Nanobody variants against a Neisseriaceae FCP1 homology domain

The surface this nanobody covers is a patchwork of loops and helices, where aromatic side chains lie among acidic and basic ones. It belongs to the target, an FCP1 homology domain-containing protein from Neisseriaceae. All structures and binding outcomes here are computed, and none is measured.

Target sequence: MLLFLDFDGVLHSAYAFRQEQMFSQVPLFERFFRQPENARIQFVISSTWRHGRDLAALRRPFSPDIAQRIIGKTPEHVATSPIAPREQEILCYLADNLIPNEPWLALDDARSYFHHHSQRVHFCAADTGLTERDLPALAQLIARIRSHDSAA

Starting nanobody: QVQLVETGGGLVQPGGSLRLSCTASGYTSIDILANWVRQAPGKGLEWLSGISYRGNEKYYVDSVKGRFTISRDNAKNTLYLQMNSLQPDDTAVYFCARRFFDESSGDYYFYWGQGTQVTVSS

Predicted starting complex, target first:
Amino acid sequence: MLLFLDFDGVLHSAYAFRQEQMFSQVPLFERFFRQPENARIQFVISSTWRHGRDLAALRRPFSPDIAQRIIGKTPEHVATSPIAPREQEILCYLADNLIPNEPWLALDDARSYFHHHSQRVHFCAADTGLTERDLPALAQLIARIRSHDSAA
Amino acid sequence: QVQLVETGGGLVQPGGSLRLSCTASGYTSIDILANWVRQAPGKGLEWLSGISYRGNEKYYVDSVKGRFTISRDNAKNTLYLQMNSLQPDDTAVYFCARRFFDESSGDYYFYWGQGTQVTVSS
């Protein structure tokens, strides 16, 4: 199972305007994904932070155990519809890596980046990023995708 | 060296309007998120509004919703704040705050303009 990970509005407030506000929610993210039921989930960076940066740069905010689970980033030059642009990048990643049926979800704050009836995205509140209040719904989404896609 | 220049401030009567601009020059690769922040006399910094890189997600503090509109023009590397129905409590120095990746250090930095004064007074 892959989680497509956004940074702004997930790992910190999308409205962060000081350096000390950056990555404030990384400890919560790491605690959740260290739980035994989530330990096999690998991460692919879908954030605009991936532009012009290698995986080493993208891994820096994370503890080593979580950093090694960041295995890639979505492509930067996906064709060209304004509709659901991040979802298009995700589907292109899966196709390019020959895994079109890999179970996946996204963790994001920007609804306009995804198809309006997508069932694979958990949306954080942009002003906080990921909080304790997100965790029950995120766990339920992971469980639903795990049971649904394993039946295929 | 990145430079941010705010323009469009001035003196306006209550109920008036101003349009602020913030133009970036001197470089960096990507401005991922851009913000307007203000500082009233003797007060701390107040975040007002933010906009996504593609301009399709716009966010506002409750006190300015319906009165202020953020926008951006990526071709001109310019951020805008349209301010309508201005009141005396809107009197402040207005800053744009933009994040850039600095290739020389490999780090992310927040850059600020010098600010533009907005004064709402009869």

Residues are numbered sequentially along each chain, not by an antibody scheme. Each round mutates the working design, meaning the best binder so far. CDR1, CDR2 and CDR3 are its three variable loops.

Round 1. In CDR1, L33 rests against target D8, while R54 in CDR2 forms a salt bridge with target E89. What do L33R and R54D do together? Prediction: The modelled interface improves, and both mutations enter the working design. R33 lies against target A14 and Y15 and pairs with target D109. D54 has no stable partner, and binder E57 and D107 lose their bonds to target S112 and R60, respectively. Placing a positive charge near the target's aspartates plausibly outweighs these losses, though the two mutations are not tested separately.

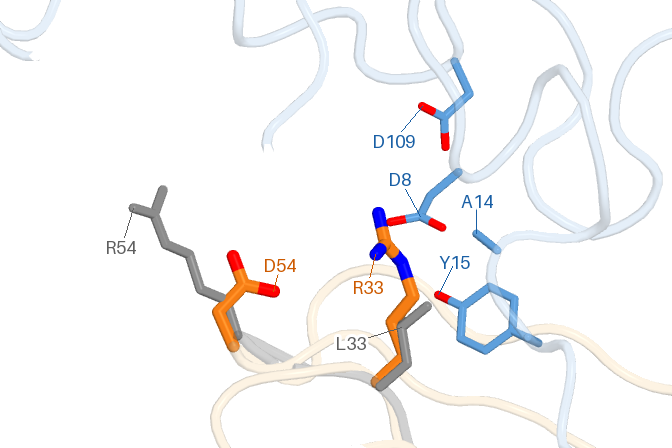
L33R and R54D, with old side chains in gray, new ones in orange, and target D8, A14, Y15 and D109 in blue. Here and below, any dashes link polar atoms that lie close in one sampled model; the text follows the consensus of the predictions, so the two can differ.

Round 2. R33 now pairs with target D109, and Y59 in CDR2 touches target Y15, A126 and D127. How do R33W and Y59M fare? Prediction: This variant is far less likely to bind, by the model. No reliable binding arrangement emerges, so new contacts cannot be read. Losing either the charge or the tyrosine ring could be responsible.

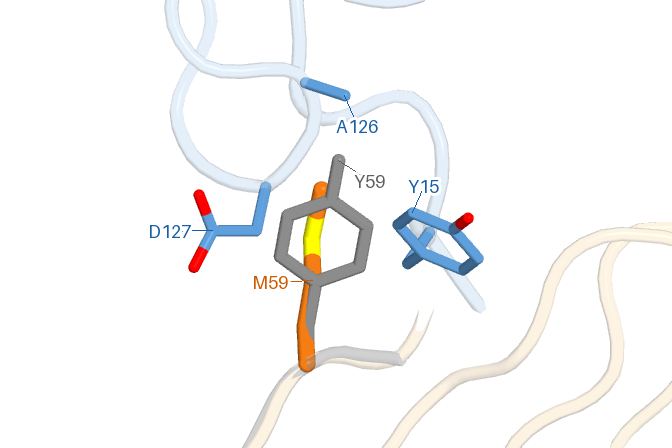
Y59M beside target Y15, A126 and D127.

Round 3. Target Y15 touches binder R33 and N35 in CDR1 and grazes G50 in CDR2. What follows from R33E, N35H and G50A? Prediction: Predicted affinity is much lower, and the binder cannot be placed with confidence. Glutamate would probably be repelled by the target aspartate that R33 pairs with, although the other mutations may contribute.

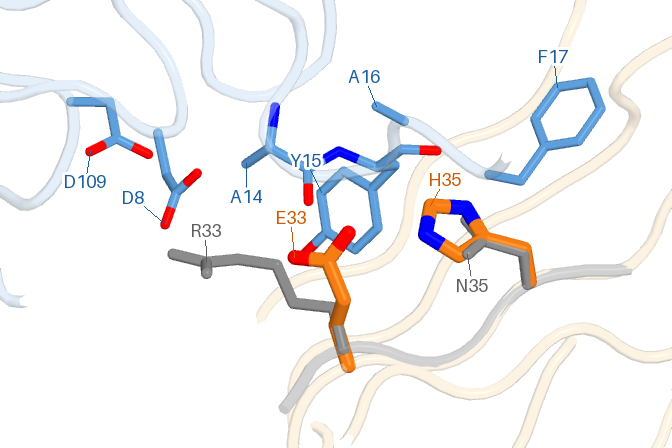
R33E and N35H near target D8, Y15, F17 and D109.

Round 4. I51 in CDR2 only brushes target Y15, whereas Y59 reaches target Y15, A126 and D127. What is the effect of I51K with Y59F? Prediction: The pair is computed to be unfavorable. K51 makes no lasting contact, and F59 keeps only target Y15, though binder Y108 gains target Q19, M22 and F23. The tyrosine hydroxyl may be what extends position 59 toward target A126.

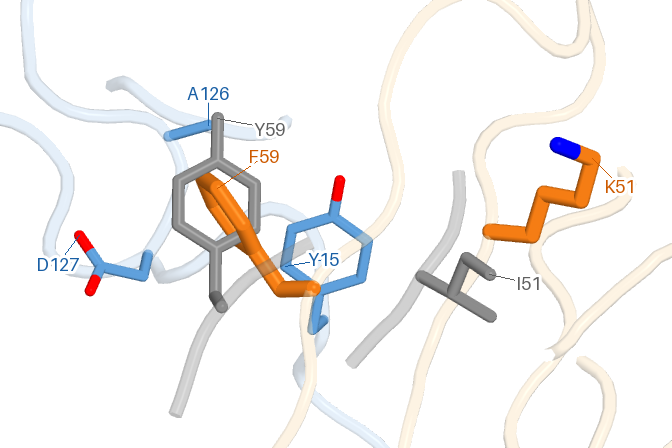
Y59F and I51K with target Y15, A126 and D127.

Round 5. Y108 in CDR3 leans on target W49, and Y59 still spans target Y15, A126 and D127. What about Y59Q and Y108F? Prediction: The modelled interface deteriorates. F108 retains target W49, but Q59 touches only target Y15. The reduced reach at position 59 is the likelier cause, as it echoes round 4.

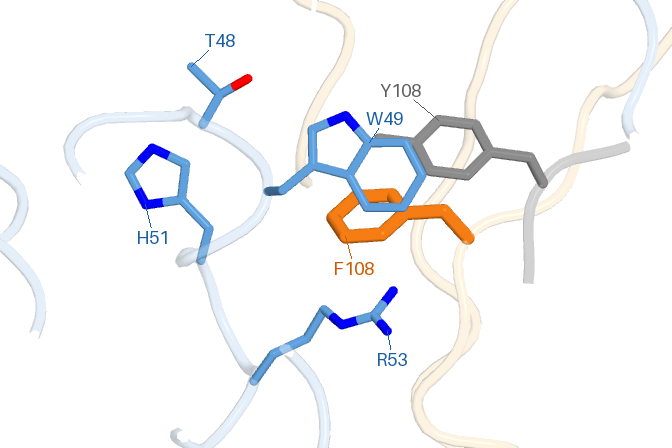
Y108F among target T48, W49, H51 and R53.

Round 6. In CDR2, G50 skims target Y15 and S52 makes a backbone hydrogen bond to it, while Y108 meets target W49. How does the binder respond to G50R, S52V and Y108R? Prediction: The combination is computed to be strongly unfavorable, with no dependable pose. Arginine may not fit where glycine sits, or may be a poor replacement for the ring at 108.

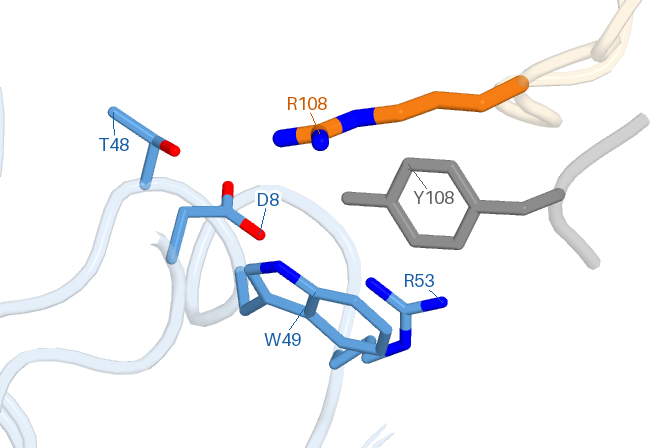
Y108R near target D8, T48, W49 and R53.

Round 7. S29 in CDR1 has no regular partner, R33 pairs with target D109, and F110 in CDR3 nestles against target F17, R18, Q19 and M22. Where do S29F, R33V and F110Y lead? Prediction: By the model, binding is much less likely, and the complex is uncertain. Valine cannot form a salt bridge, and tyrosine adds a hydroxyl to a closely packed spot, so either could be costly.

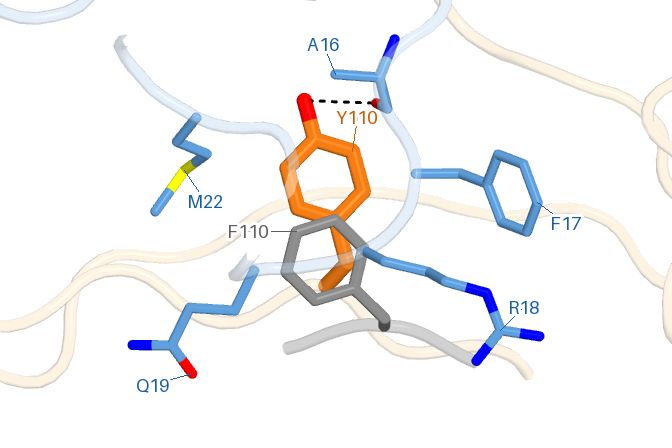
F110Y alongside target F17, R18, Q19 and M22.

Round 8. N35 touches target Y15, and Y108 touches target W49. R99 in CDR3 forms a salt bridge with target D8 and lies against target M22. What comes of N35F, R99D and Y108I? Prediction: Predicted affinity is higher, and all three are carried forward. The binder shifts, putting F35 on target F17 and I108 on target M22, F23 and W49, while D99 hardly reaches M22. Binder R33 gains a hydrogen bond to the backbone of target A16, binder Y60 a backbone hydrogen bond to target Y15, and binder F101 a contact with target W49. Broader hydrophobic packing may repay the lost salt bridge, but no single mutation can take the credit.

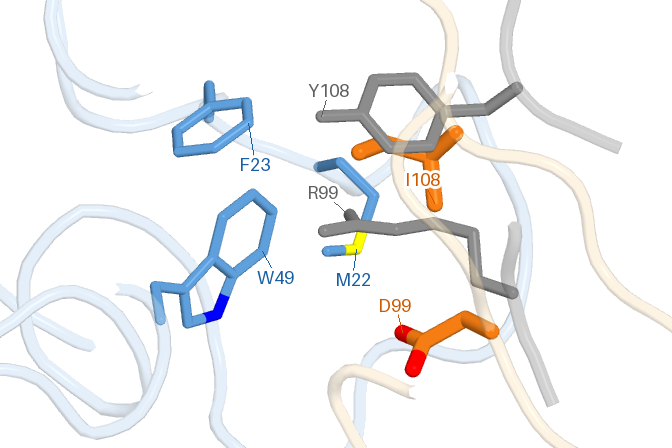
Y108I and R99D with target M22, F23 and W49.

Round 9. With F35 on target F17 and I108 on target M22, F23 and W49, what happens on reverting both through F35N and I108Y? Prediction: Predicted affinity is lower. N35 still meets target F17. Y108 contacts target F23, W49 and P61 and hydrogen bonds with target Q19 and A57, but leaves M22. Binder R33 gains a salt bridge to target D8, while the new contacts of binder Y60 and F101 disappear. These mixed changes do not clearly explain the result.

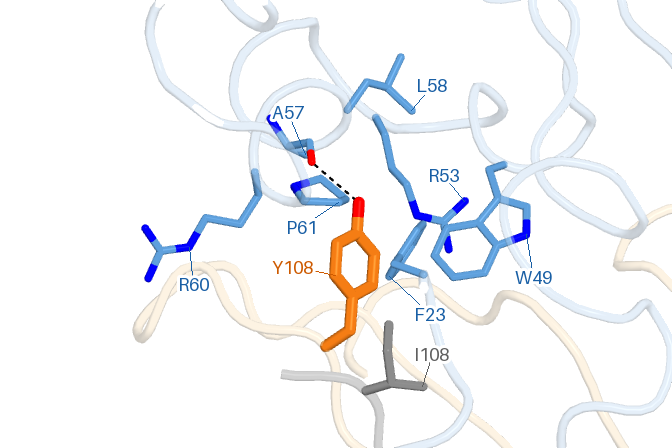
I108Y amid target F23, W49, A57 and P61.

Round 10. Starting again from F35 on target F17 and I108 on target M22, F23 and W49, what do F35Y and I108Y give? Prediction: The modelled interface deteriorates sharply. Y35 stays on target F17, and Y108 keeps target F23 and W49 without M22. Only position 35 differs from round 9, so tyrosine suits it less than asparagine here. Perhaps a hydroxyl at the tip of a large ring is hard to bury, though the contacts do not show this.

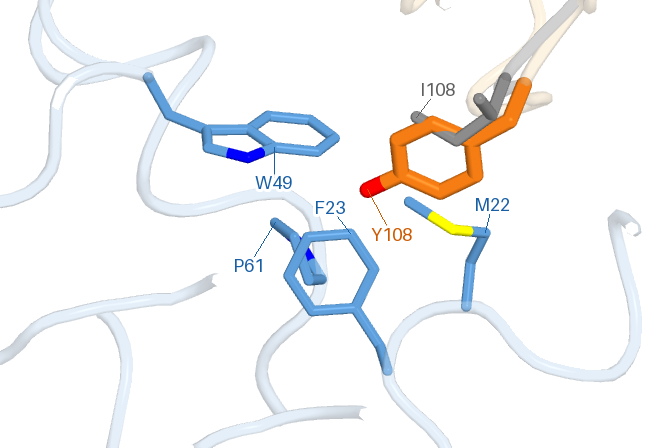
I108Y next to target M22, F23, W49 and P61.

Round 11. In CDR3, S105 makes a backbone hydrogen bond to target R60, and F110 covers target F17, R18, Q19 and M22. How do S105Y and F110K compare? Prediction: The model makes this variant less likely to bind. Y105 loses steady contact. K110 touches target F17 and R18 and bonds to the F17 backbone, but gives up Q19 and M22. Contacts also rearrange elsewhere, with binder F101 leaving target W49. A flexible lysine probably fills the site less well than a phenyl ring.

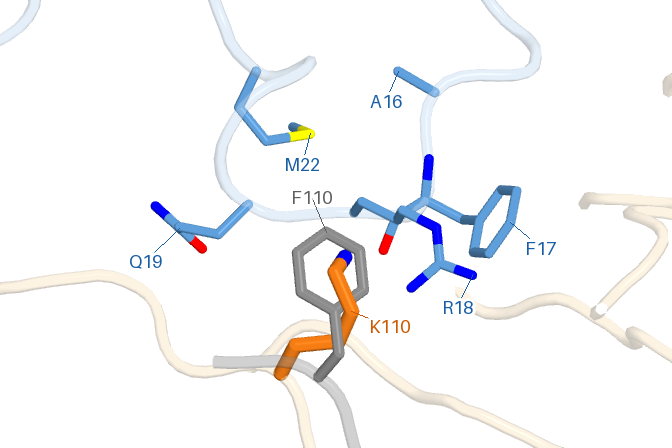
F110K against target F17, R18, Q19 and M22.

Round 12. R33 now hydrogen bonds to the backbone of target A14 and A16 and touches target M22, while D107 in CDR3 just grazes target Q19. What results from R33T and D107E? Prediction: Predicted affinity is far lower, and no trustworthy pose is found. Threonine is probably too short to replace those hydrogen bonds, and lengthening D107 looks the milder change.

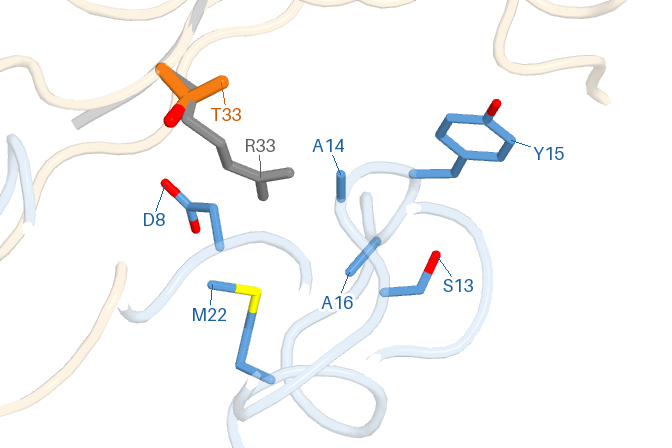
R33T near target D8, A14, A16 and M22.

Round 13. Y109 in CDR3 has no consistent target contact, unlike R33 at target A14 and A16, or F110 at target F17, R18, Q19 and M22. What if R33T comes with Y109T and F110Y? Prediction: The set is computed to be highly unfavorable, leaving the binder's placement unresolved. As in round 7, positions 33 and 110 change together, so their costs cannot be separated.

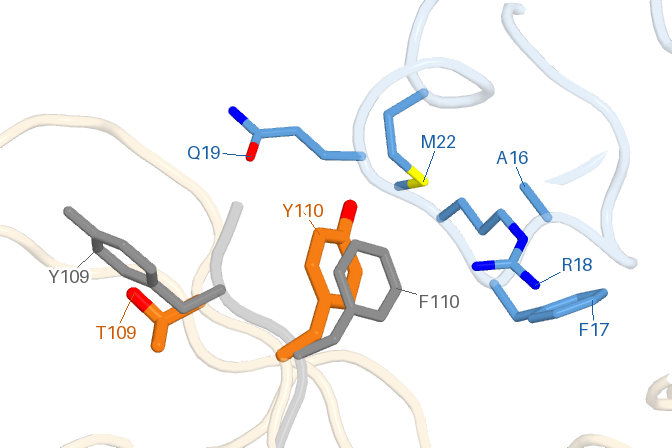
F110Y and Y109T beside target F17, R18, Q19 and M22.

Round 14. Y59 lies along target A14, Y15 and A126 and hydrogen bonds to target D109, while F110 keeps its place by target F17 and M22. What do Y59T and F110T bring? Prediction: Binding becomes far less likely in the model, which finds no convincing complex. Small threonines presumably leave gaps where the rings sit.

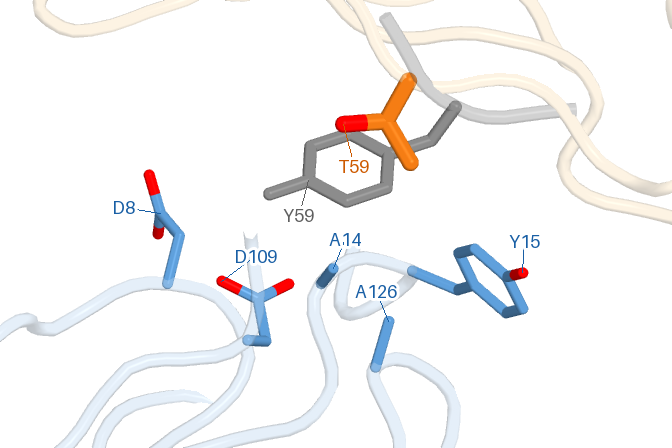
Y59T with target A14, Y15, D109 and A126.

Round 15. F35 rests on target F17, and D99 scarcely meets target M22. What is the outcome of F35N with D99L? Prediction: The pair is computed to be favorable and joins the working design. N35 keeps target F17, and L99 settles against target W49. Binder R33 gains a salt bridge to target D8, and binder Y53 gains contact with target T48 and a hydrogen bond to target E76. The round 8 contacts of binder Y60 and F101 are lost. Exchanging a little-used charge for a hydrophobic side chain beside tryptophan is a plausible benefit, though D99L is not tested alone.

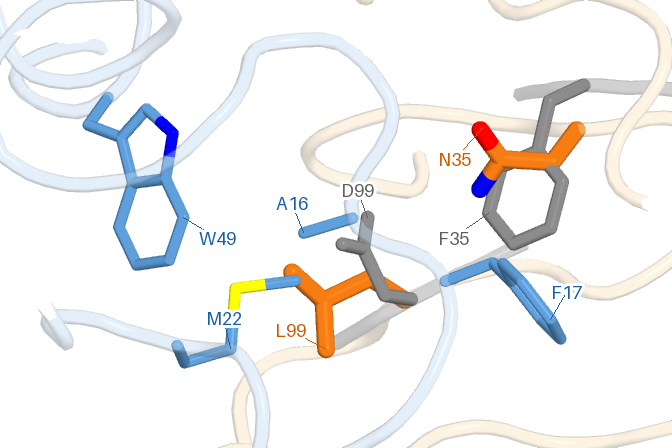
F35N and D99L among target A16, F17, M22 and W49.

Round 16. I32 in CDR1 sits against target W49 and R53, and G106 in CDR3 makes a backbone hydrogen bond to target R60. How do I32Y and G106K turn out? Prediction: The variant has lower predicted affinity. Both positions keep their contacts, and Y32 adds a hydrogen bond to the backbone of target H51. Despite some gains elsewhere, binder Y53 loses its bond to target E76, and binder E57 its salt bridge to target R86. The cost may therefore be indirect, through a disturbed CDR2.

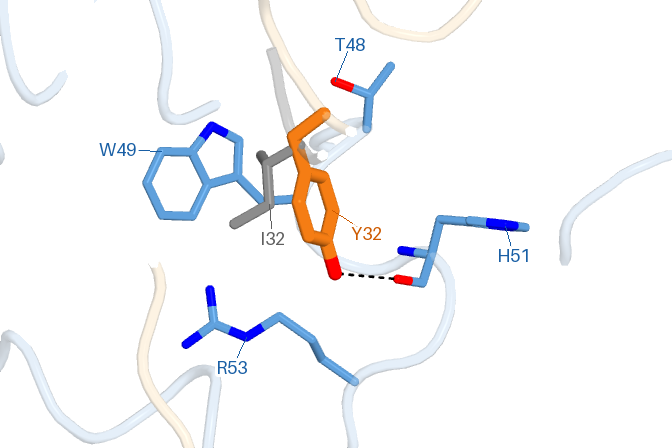
I32Y by target T48, W49, H51 and R53.

Round 17. I32 touches target W49 and R53. E57 in CDR2 bonds with target R86 and Y113, but also lies near the like charges of target D6, D8 and D109. What do I32D and E57H do? Prediction: The modelled interface deteriorates greatly. D32 keeps target W49 and forms a salt bridge with target R53, H57 moves to target A110 and S112, and binder Y53 loses target E76. The new salt bridge apparently cannot offset the lost bonds and the presence of a charge beside tryptophan.

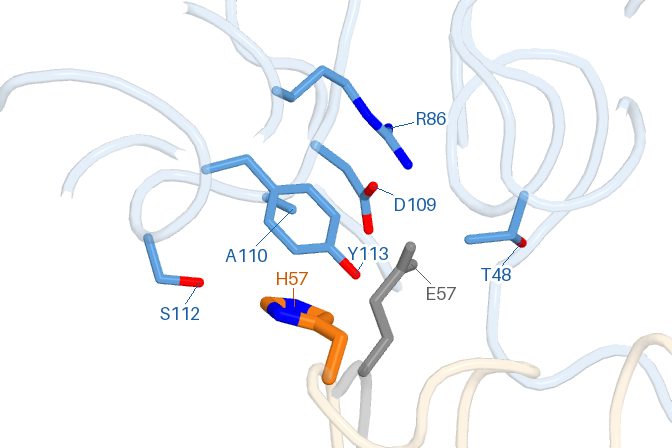
E57H near target R86, A110, S112 and Y113.

The best design overall is that of round 15. It differs from the start by L33R, R54D, R99L and Y108I, and its predicted affinity is much higher, with a confidently modelled interface.

Final nanobody: QVQLVETGGGLVQPGGSLRLSCTASGYTSIDIRANWVRQAPGKGLEWLSGISYDGNEKYYVDSVKGRFTISRDNAKNTLYLQMNSLQPDDTAVYFCARLFFDESSGDIYFYWGQGTQVTVSS

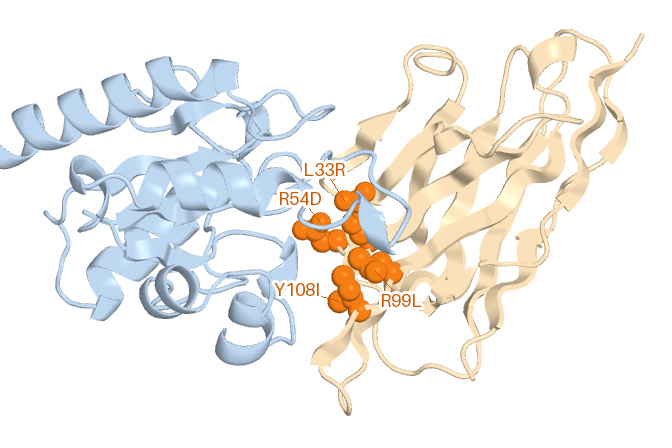
The whole final complex, with the target in pale blue, the binder in pale orange and side chains that differ from the start as orange spheres.

The predictions favor a binder that combines a well-placed positive charge with broad hydrophobic packing. Arginine at 33 reaches target D8 and the backbone of target A14 and A16. Phenylalanine at 110 covers target F17 and its neighbors, helped at F17 by binder N35 and framework residues V37, L45, W47 and W112. Aliphatic side chains at 32, 99 and 108 gather around target W49. Tyrosine at 59 links target Y15, A126 and D109, and glutamate at 57 engages target R86 and Y113.

The predictions argue against replacing R33, Y59 or F110, putting tyrosine at 35, or disturbing the polar bonds of CDR2. Because mutations come in groups, these preferences are inferences, firmest where several different replacements point the same way.